**Nanobody changes against squalene synthase HpnD, mutant by mutant**

What stands out on this site is a phenylalanine on a helix, greasy and aromatic, with an arginine and a glutamate close by and more acids across the rest of the surface. The target is squalene synthase HpnD from Verrucomicrobiota, and the binder is a nanobody. Nothing here was measured at the bench: the structures and the effects on binding are all model predictions.

Target sequence: MSDCSPEEITKKSKSNLAFALYGLPKKRRTDMVTFYAFCRIVDDLADETEKPKKEREAELLRWKNGIENGFSSPNEIQLRIEDLINRHGIERELFIDLIRGMEMDLNGEAYETFDDLKLYCYRVASVVGLISLKLFGANFERSMDYAINLGYALQLTNIIRDLAEDYSLGRVYLPHEEIVSFGLSNNTLVESSGSKSFLELMKFQAERADVFYNIANEKLPPEDFRALKTARSMGKIYRSLLTKMKKDNFRVVEKRYRINSFKKIFLMIVS

Starting nanobody: DVQLQASGGGSVQAGGSLRLSCVASQNISSFYGMGWYRQVPGSQRERVALISPTKIDYAGSVEGRFTISRDNAKNSIYLQMNNLKPEDSAVYYCRAATINSYWGQGTQVTVSS

Predicted complex (target, then binder):
Amino acid sequence: MSDCSPEEITKKSKSNLAFALYGLPKKRRTDMVTFYAFCRIVDDLADETEKPKKEREAELLRWKNGIENGFSSPNEIQLRIEDLINRHGIERELFIDLIRGMEMDLNGEAYETFDDLKLYCYRVASVVGLISLKLFGANFERSMDYAINLGYALQLTNIIRDLAEDYSLGRVYLPHEEIVSFGLSNNTLVESSGSKSFLELMKFQAERADVFYNIANEKLPPEDFRALKTARSMGKIYRSLLTKMKKDNFRVVEKRYRINSFKKIFLMIVS
Amino acid sequence: DVQLQASGGGSVQAGGSLRLSCVASQNISSFYGMGWYRQVPGSQRERVALISPTKIDYAGSVEGRFTISRDNAKNSIYLQMNNLKPEDSAVYYCRAATINSYWGQGTQVTVSS
């Protein structure tokens, strides 16, 4: 059956997001599990599955319409998402923006400039952070800049880490303008691994991600420090991953850069 | 922040020439790339020309007609536009690609038949 509970969907996932959710207090974990399951469902629709693209487009549209206007025959996850939205007073536009980000992935959009990539990062990562502020009980107005900038940093780190995997699926997220500026091309990007131009391009991407980690840290209000412990821990985990990639001169073609589940648990405990 | 001041737009008949200028508020030698984009209302901005320490790149539609150049002493880039066509009509934006993204205000180029 394809109608898994949110808990089943979350348990099957091995993403870094699922790891971070494991460390939440039990009460907040249930809400975050529901939200994570929604994220997995819409992300799977965007990724290449065995379903035809037109069917996946239609399902994303049904989700978007249902979030905006209500579901006529809601399944379990849809009922729980509606309940979550209402209980936490979450702006429905945030969920709609997340779906728009998935539509960008479904359509294989290319990004000419960082402005274009940044909009994508906002929709798929910063919006997740904004919704999570409501679920963590943080002050939305004071912490929204923290969430937005951490989202940028996390997604840029993922784009660096997953360069070779994305490339094998026909996707290049790095802005074309920047690839060209470093004397490279989309067609030969992965083949250029190990070259000076490739290293300099990747250093540039990592420097940008570090800037957003720093901005996020500056924007973290002290009064939300405890409420945002899980988000801060995920930030530390991903920044540690970025540091490892920098130390290794971005060997993203030769190896997978990972922080295992035990290390993430340890980082959460000591933080 | 980097401020970019673009100038040199105007109206010209097809076959004519214009020279765009863009002055940056900071030393441009540290930028990874600078360039010109153009936008027709209702369309996405498109890259016209790009200059970096290692590369000059042109859109296929302007190659051979447009020349981008850089003067580090004046913190400026230029776009010499020759043999202009009506389809070159657009707002032209100067751009600096650093860790952040910076855009000039834009200058209108109008090419009449």

Numbers simply count along each chain as shown, not by an antibody scheme. The phenylalanine is Phe204 of the target, next to Glu207 and Arg208. The starting nanobody covered it with Tyr32 (CDR1) and Ile99 (CDR3). Its CDR2 lay along target residues Val180 to Phe182, while Arg95 (CDR3) and Arg47 (framework) faced target acids. Each mutant below was built on the current lead.

1. The first mutant carried two CDR3 changes, Thr98 to Asp and Ser101 to Gly. Thr98 had made a backbone hydrogen bond to the target's Arg208, and Ser101 had only grazed Phe114 and Asp115. Summary for Thr98 to Asp with Ser101 to Gly: a predicted improvement, so this became the current lead. Asp98 sat lightly against Phe204 and Arg208 without the old hydrogen bond, and Gly101 had no lasting contact. An acid near Arg208 may have helped through charge, but the modelled contacts were thin and the two changes were not separated.

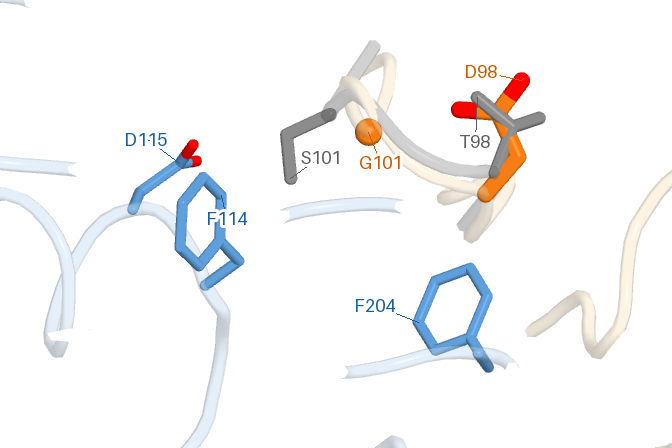
Thr98 to Asp and Ser101 to Gly, old side chains gray and new ones orange, with target residues Phe114, Asp115 and Phe204 in blue. Throughout, dashed lines are the polar contacts of just the one model drawn; the text goes by what most predictions agree on, which may be fewer bonds.

2. Two more CDR3 changes were made to the binder: Arg95 to Asn and Asn100 to His. Arg95 had formed salt bridges with the target's Asp115 and Glu177 and lain against Thr113, while Asn100 had only brushed Asp115. The predicted outcome for binding was a steep decline, and the lead stayed as it was. The model could not place this mutant reliably, so there were no new contacts to read. Asparagine is neutral and cannot replace Arg95's salt bridges, which is a likely part of the loss.

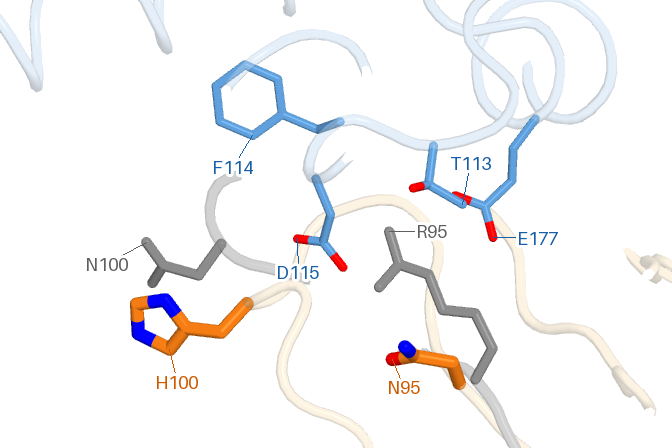
Arg95 to Asn and Asn100 to His laid onto the earlier design's pose, near target residues Thr113, Phe114, Asp115 and Glu177.

3. It was Asp98 to Glu together with Ile99 to Glu, neighbors in CDR3, that was evaluated next. Asp98 had lightly touched the target's Phe204 and Arg208. Ile99 had packed against Phe204, Glu207 and Arg208, with a backbone hydrogen bond to Arg208. The resulting binder was predicted to be far looser than the current lead, which was kept. No dependable pose came out. An acid in place of greasy Ile99, close to Glu207, probably suited the spot poorly.

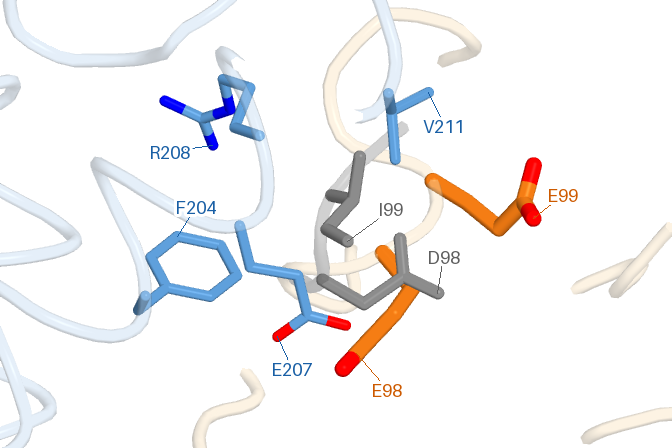
Asp98 to Glu and Ile99 to Glu laid onto the earlier design's pose, near target residues Phe204, Glu207, Arg208 and Val211.

4. This mutant had a single change, Ile99 to Val, at the same CDR3 residue covering Phe204, Glu207 and Arg208. Summary for Ile99 to Val: a large predicted setback, and the lead was unchanged. Val99 kept its packing on Arg208 but lost Phe204, Glu207 and the backbone hydrogen bond. Valine is slightly smaller than isoleucine, which may be why it covered less of the target.

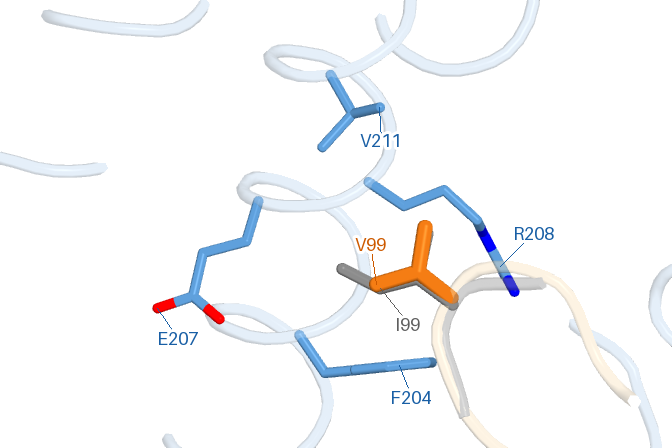
Ile99 to Val, with target residues Phe204, Glu207, Arg208 and Val211.

5. Two changes were made to the binder: Ser52 to Lys in CDR2 and Ala97 to Leu in CDR3. The Ser52 side chain had hydrogen-bonded to the backbone of the target's Ser181 and packed on that residue, while Ala97 had just touched Glu177. The predicted outcome for binding was a severe decline, so the lead stood. The model gave no believable placement. Both new side chains are much larger than the old ones, and crowding is a reasonable guess.

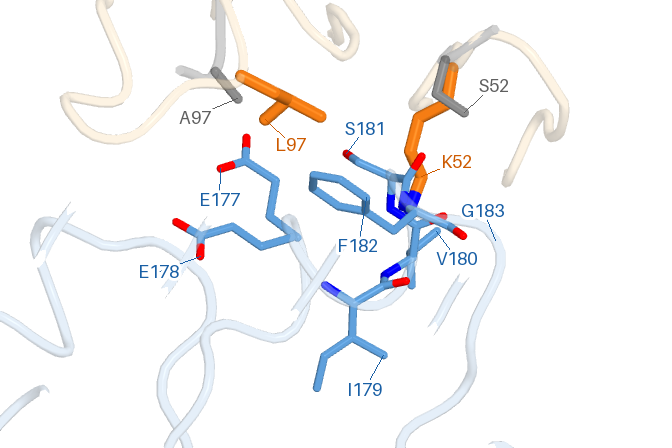
Ser52 to Lys and Ala97 to Leu laid onto the earlier design's pose, near target residues Glu177 to Gly183.

6. It was Tyr32 to Lys in CDR1, paired with Arg95 to Asn in CDR3, that was evaluated here. Tyr32 had packed on the target's Phe182 and Phe204, and Arg95 still held its salt bridges to Asp115 and Glu177. The resulting binder was predicted to be much looser than the current lead, which carried on. Again there was no pose to trust. Losing the positive charge at position 95 probably contributed; the share due to Lys32 can't be told.

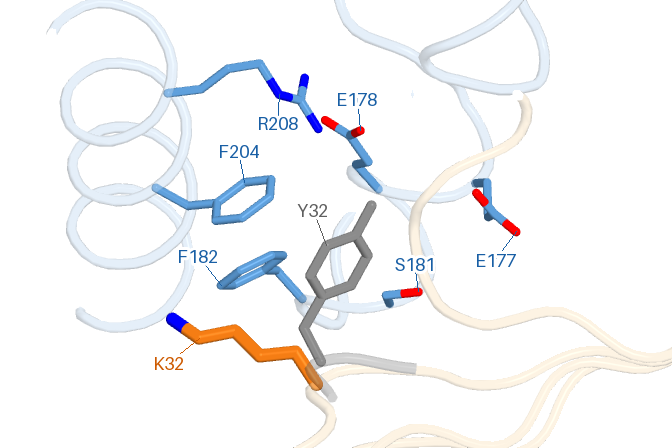
Tyr32 to Lys laid onto the earlier design's pose, near target residues Glu177, Glu178, Ser181, Phe182, Phe204 and Arg208.

7. This mutant joined Tyr32 to Phe with Ile99 to Val. Both old residues had packed on the target's Phe204; Tyr32 also reached Phe182, and Ile99 also reached Glu207 and Arg208. Summary for the pair: a predicted setback, and the lead was retained. Phe32 held both phenylalanines and added Ser181, while Val99 was left with Phe204 alone. The smaller valine's lost contacts are the likelier cause, as Phe32 gave up none.

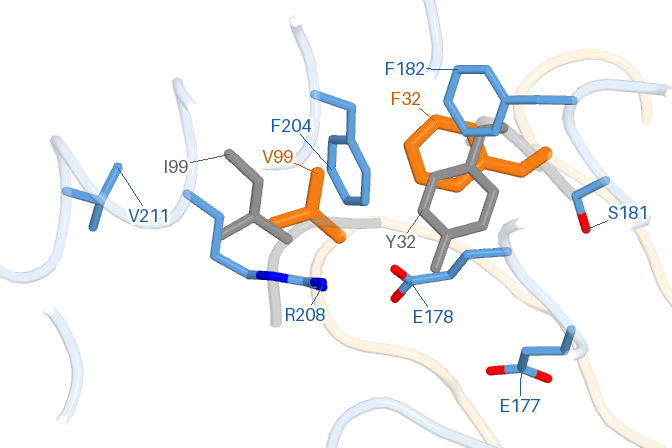
Tyr32 to Phe and Ile99 to Val, with target residues Glu177, Glu178, Ser181, Phe182, Phe204, Arg208 and Val211.

8. One change was made to the binder: Leu50 to Phe, in CDR2, where the leucine had packed on the target's Val180. The predicted outcome for binding was a sharp decline, and the lead did not move. No reliable pose was found, so the contacts explain nothing directly. Phenylalanine is bulkier than leucine and may not have fitted.

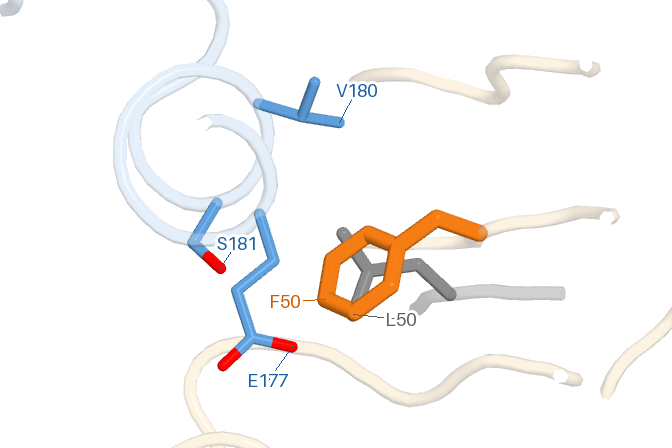
Leu50 to Phe, with target residues Glu177, Val180 and Ser181.

9. It was Thr54 to Lys, also in CDR2, that was evaluated on its own. Thr54 had made only slight contact with the target's Ser181, Phe182 and Gly183. The resulting binder was predicted to be tighter than the running best, and it became the current lead. Lys54 packed on Phe182 and Gly183, hydrogen-bonded to Ser197 and formed a salt bridge with Glu200. Asp98 also regained a backbone hydrogen bond to Arg208. A long, positive side chain near an acid is the plain explanation.

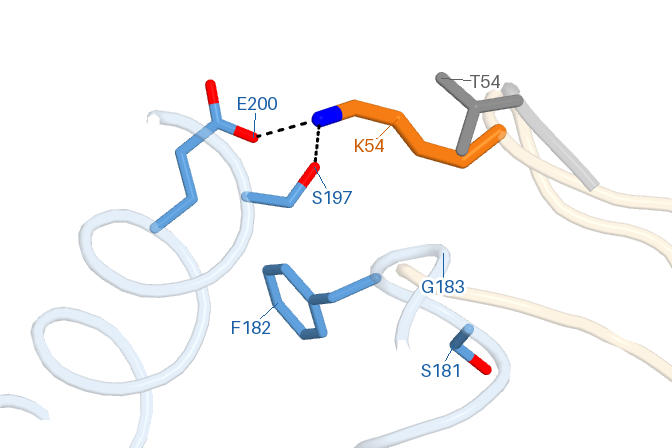
Thr54 to Lys, with target residues Ser181, Phe182, Gly183, Ser197 and Glu200.

10. This mutant changed Ile99 to Asn, at the residue packed on the target's Phe204, Glu207 and Arg208. Summary for Ile99 to Asn: a predicted setback, with the lead kept. Asn99 retained the backbone hydrogen bond to Arg208 but none of the packing, and Asp98 lost its own backbone bond there. A polar side chain is probably a poor partner for Phe204.

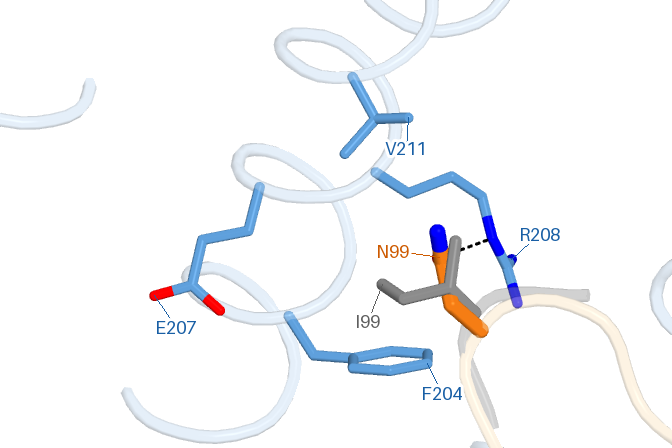
Ile99 to Asn, with target residues Phe204, Glu207, Arg208 and Val211.

11. Two changes were made to the binder: Tyr32 to Glu and Lys54 to Tyr. Tyr32 had packed on the target's Phe182 and Phe204, and Lys54 had its salt bridge to Glu200 and hydrogen bond to Ser197. The predicted outcome for binding was a very large decline, and the lead remained. The pose could not be relied on. Tyrosine lacks the charge to pair with Glu200, and Glu32 put another acid near an already acidic surface; either could have hurt.

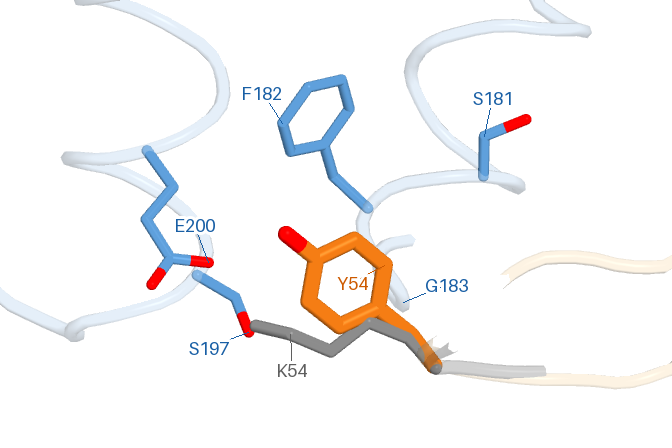
Lys54 to Tyr laid onto the earlier design's pose, near target residues Ser181, Phe182, Gly183, Ser197 and Glu200.

12. It was Tyr32 to Arg with Ile99 to Thr that was evaluated next, again replacing the two residues that lay on the target's Phe204. The resulting binder was predicted to be far looser than the running best, which stayed. Arg32 packed on Ser181 and Phe182 but not Phe204, and Thr99 only skimmed Phe114, Phe204 and Arg208. Elsewhere, Tyr37 lost its hydrogen bond to Glu112, and Ser52 switched from the backbone of Ser181 to that of Val180. Threonine is more polar than isoleucine, which may have weakened the hold on Phe204.

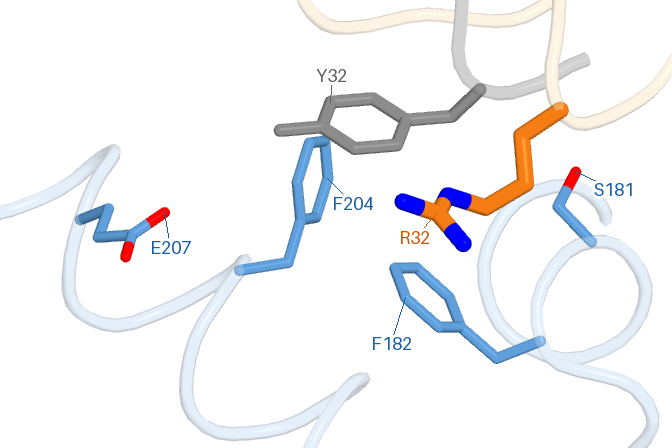
Tyr32 to Arg, with target residues Ser181, Phe182, Phe204 and Glu207.

13. This mutant combined Tyr32 to Val with Arg95 to Trp. Tyr32 had covered the target's Phe182 and Phe204, and Arg95 had bridged to Asp115 and Glu177. Summary for the pair: a heavy predicted setback, leaving the lead in place. The model offered no convincing pose. Tryptophan is large but uncharged, so it could not answer those two acids.

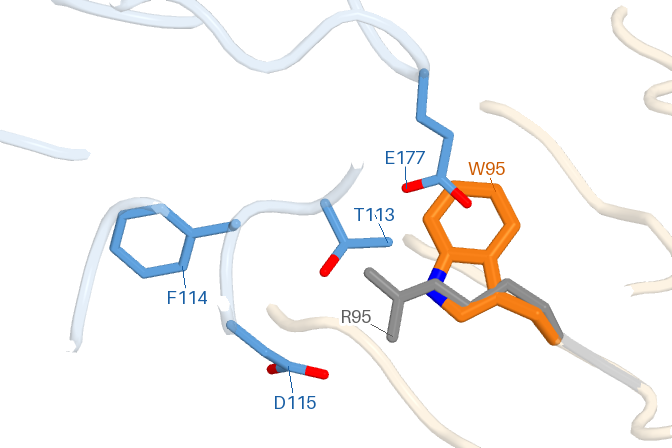
Arg95 to Trp laid onto the earlier design's pose, near target residues Thr113, Phe114, Asp115 and Glu177.

14. Two neighboring CDR1 changes were made to the binder: Tyr32 to Arg and Gly33 to Phe. Tyr32 had packed on the target's Phe182 and Phe204, while Gly33 had barely met Ser181. The predicted outcome for binding was an improvement, and this mutant became the current lead. Arg32 packed on Phe204 and formed a salt bridge with Glu207; Phe33 packed on Glu177, Glu178 and Ser181. Ile99 gained Val211, though Leu50 gave up Val180 for Glu177. Opposite charges at Arg32 and Glu207 may have helped, but the pair was not split.

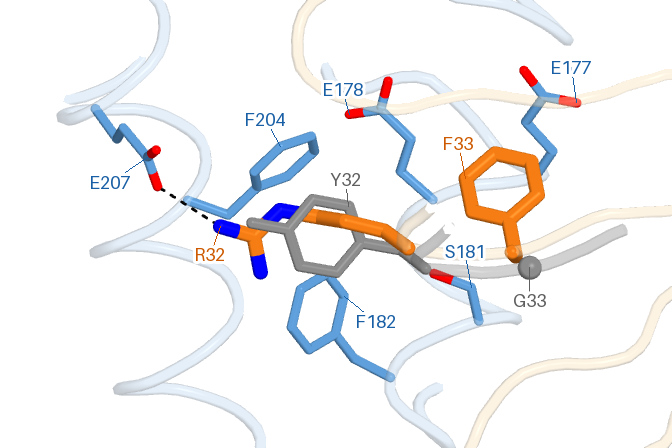
Tyr32 to Arg and Gly33 to Phe, with target residues Glu177, Glu178, Ser181, Phe182, Phe204 and Glu207.

15. It was Leu50 to Asn with Asp57 to Ser, both in CDR2, that was evaluated here. Leu50 had packed on the target's Glu177 and Ser181, and Asp57 on Val180. The resulting binder was predicted to be looser than the current lead, which was kept. Asn50 and Ser57 made only faint contacts. Phe33 gained Phe182 and Phe204, but Arg47 lost its salt bridge to Glu112 and Ile99 lost Phe204. Swapping greasy leucine for polar asparagine probably cost packing.

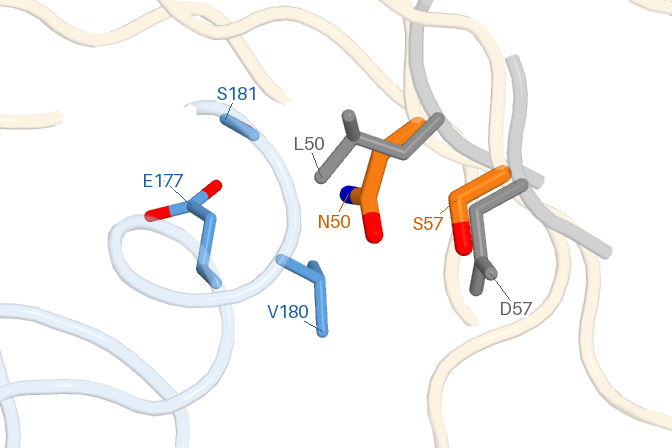
Leu50 to Asn and Asp57 to Ser, with target residues Glu177, Val180 and Ser181.

16. This mutant paired Ser52 to Arg with Asp57 to Ser. Ser52 had hydrogen-bonded to the backbone of the target's Ser181, and Asp57 had packed on Val180. Summary for the pair: a large predicted setback, and the lead was not replaced. Arg52 kept the bond to Ser181 and added packing on Phe182, and Asn100 gained a hydrogen bond to Lys118. However, Lys54 lost its salt bridge to Glu200, Ile99 lost Phe204 and Trp103 lost Thr113. The much larger arginine may have disturbed its surroundings.

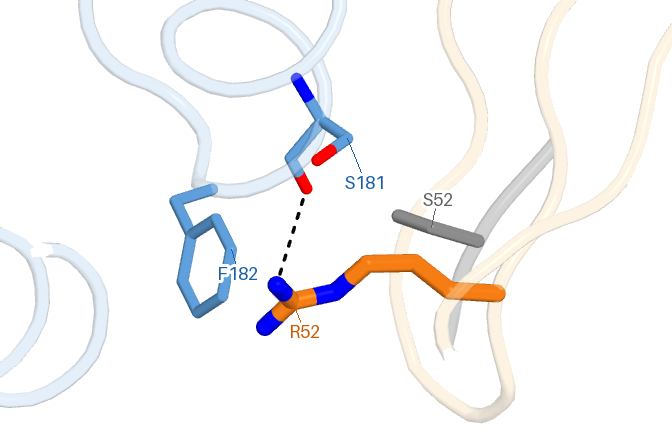
Ser52 to Arg, with target residues Ser181 and Phe182.

The overall best was therefore the mutant with Arg32, Phe33, Lys54, Asp98 and Gly101, predicted to be far better than the starting nanobody.

Final nanobody: DVQLQASGGGSVQAGGSLRLSCVASQNISSFRFMGWYRQVPGSQRERVALISPKKIDYAGSVEGRFTISRDNAKNSIYLQMNNLKPEDSAVYYCRAADINGYWGQGTQVTVSS

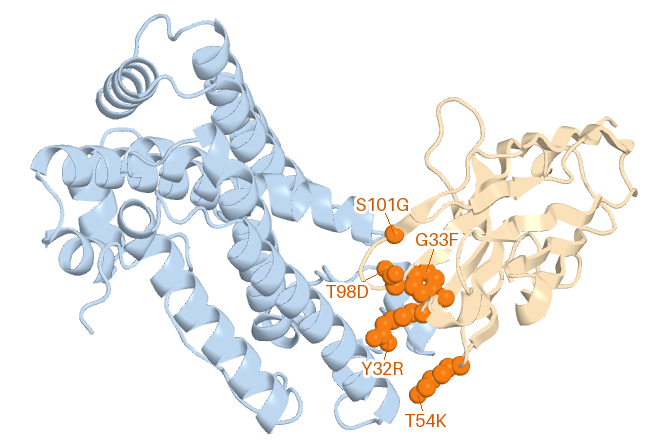
The whole final complex, target in pale blue and binder in pale orange, with the side chains that differ from the start as orange spheres.

What did this target want from a binder? The predictions favored positive side chains facing its acids. Lys54 toward Glu200 had the clearest support, since it was tested alone. Arg95, between Asp115 and Glu177, looked worth keeping: Asn and Trp both went with large losses, though always alongside another change. Arg32 beside Glu207 was favored only together with Phe33; with Thr99 it fared badly.

Over Phe204, position 99 called for isoleucine. Val and Asn each did worse alone, and Glu and Thr did worse in pairs. In CDR2, Leu50 was best left as a mid-sized greasy residue, as Phe failed alone and Asn failed in a pair. Small Ser52 was favored over Lys or Arg, and Asp57 over Ser, but only paired changes tested those two. Asp98 with Gly101 was favored as a pair. The things to avoid were uncharged residues at 95, polar or trimmed ones at 99, and bulk at 50 and probably 52.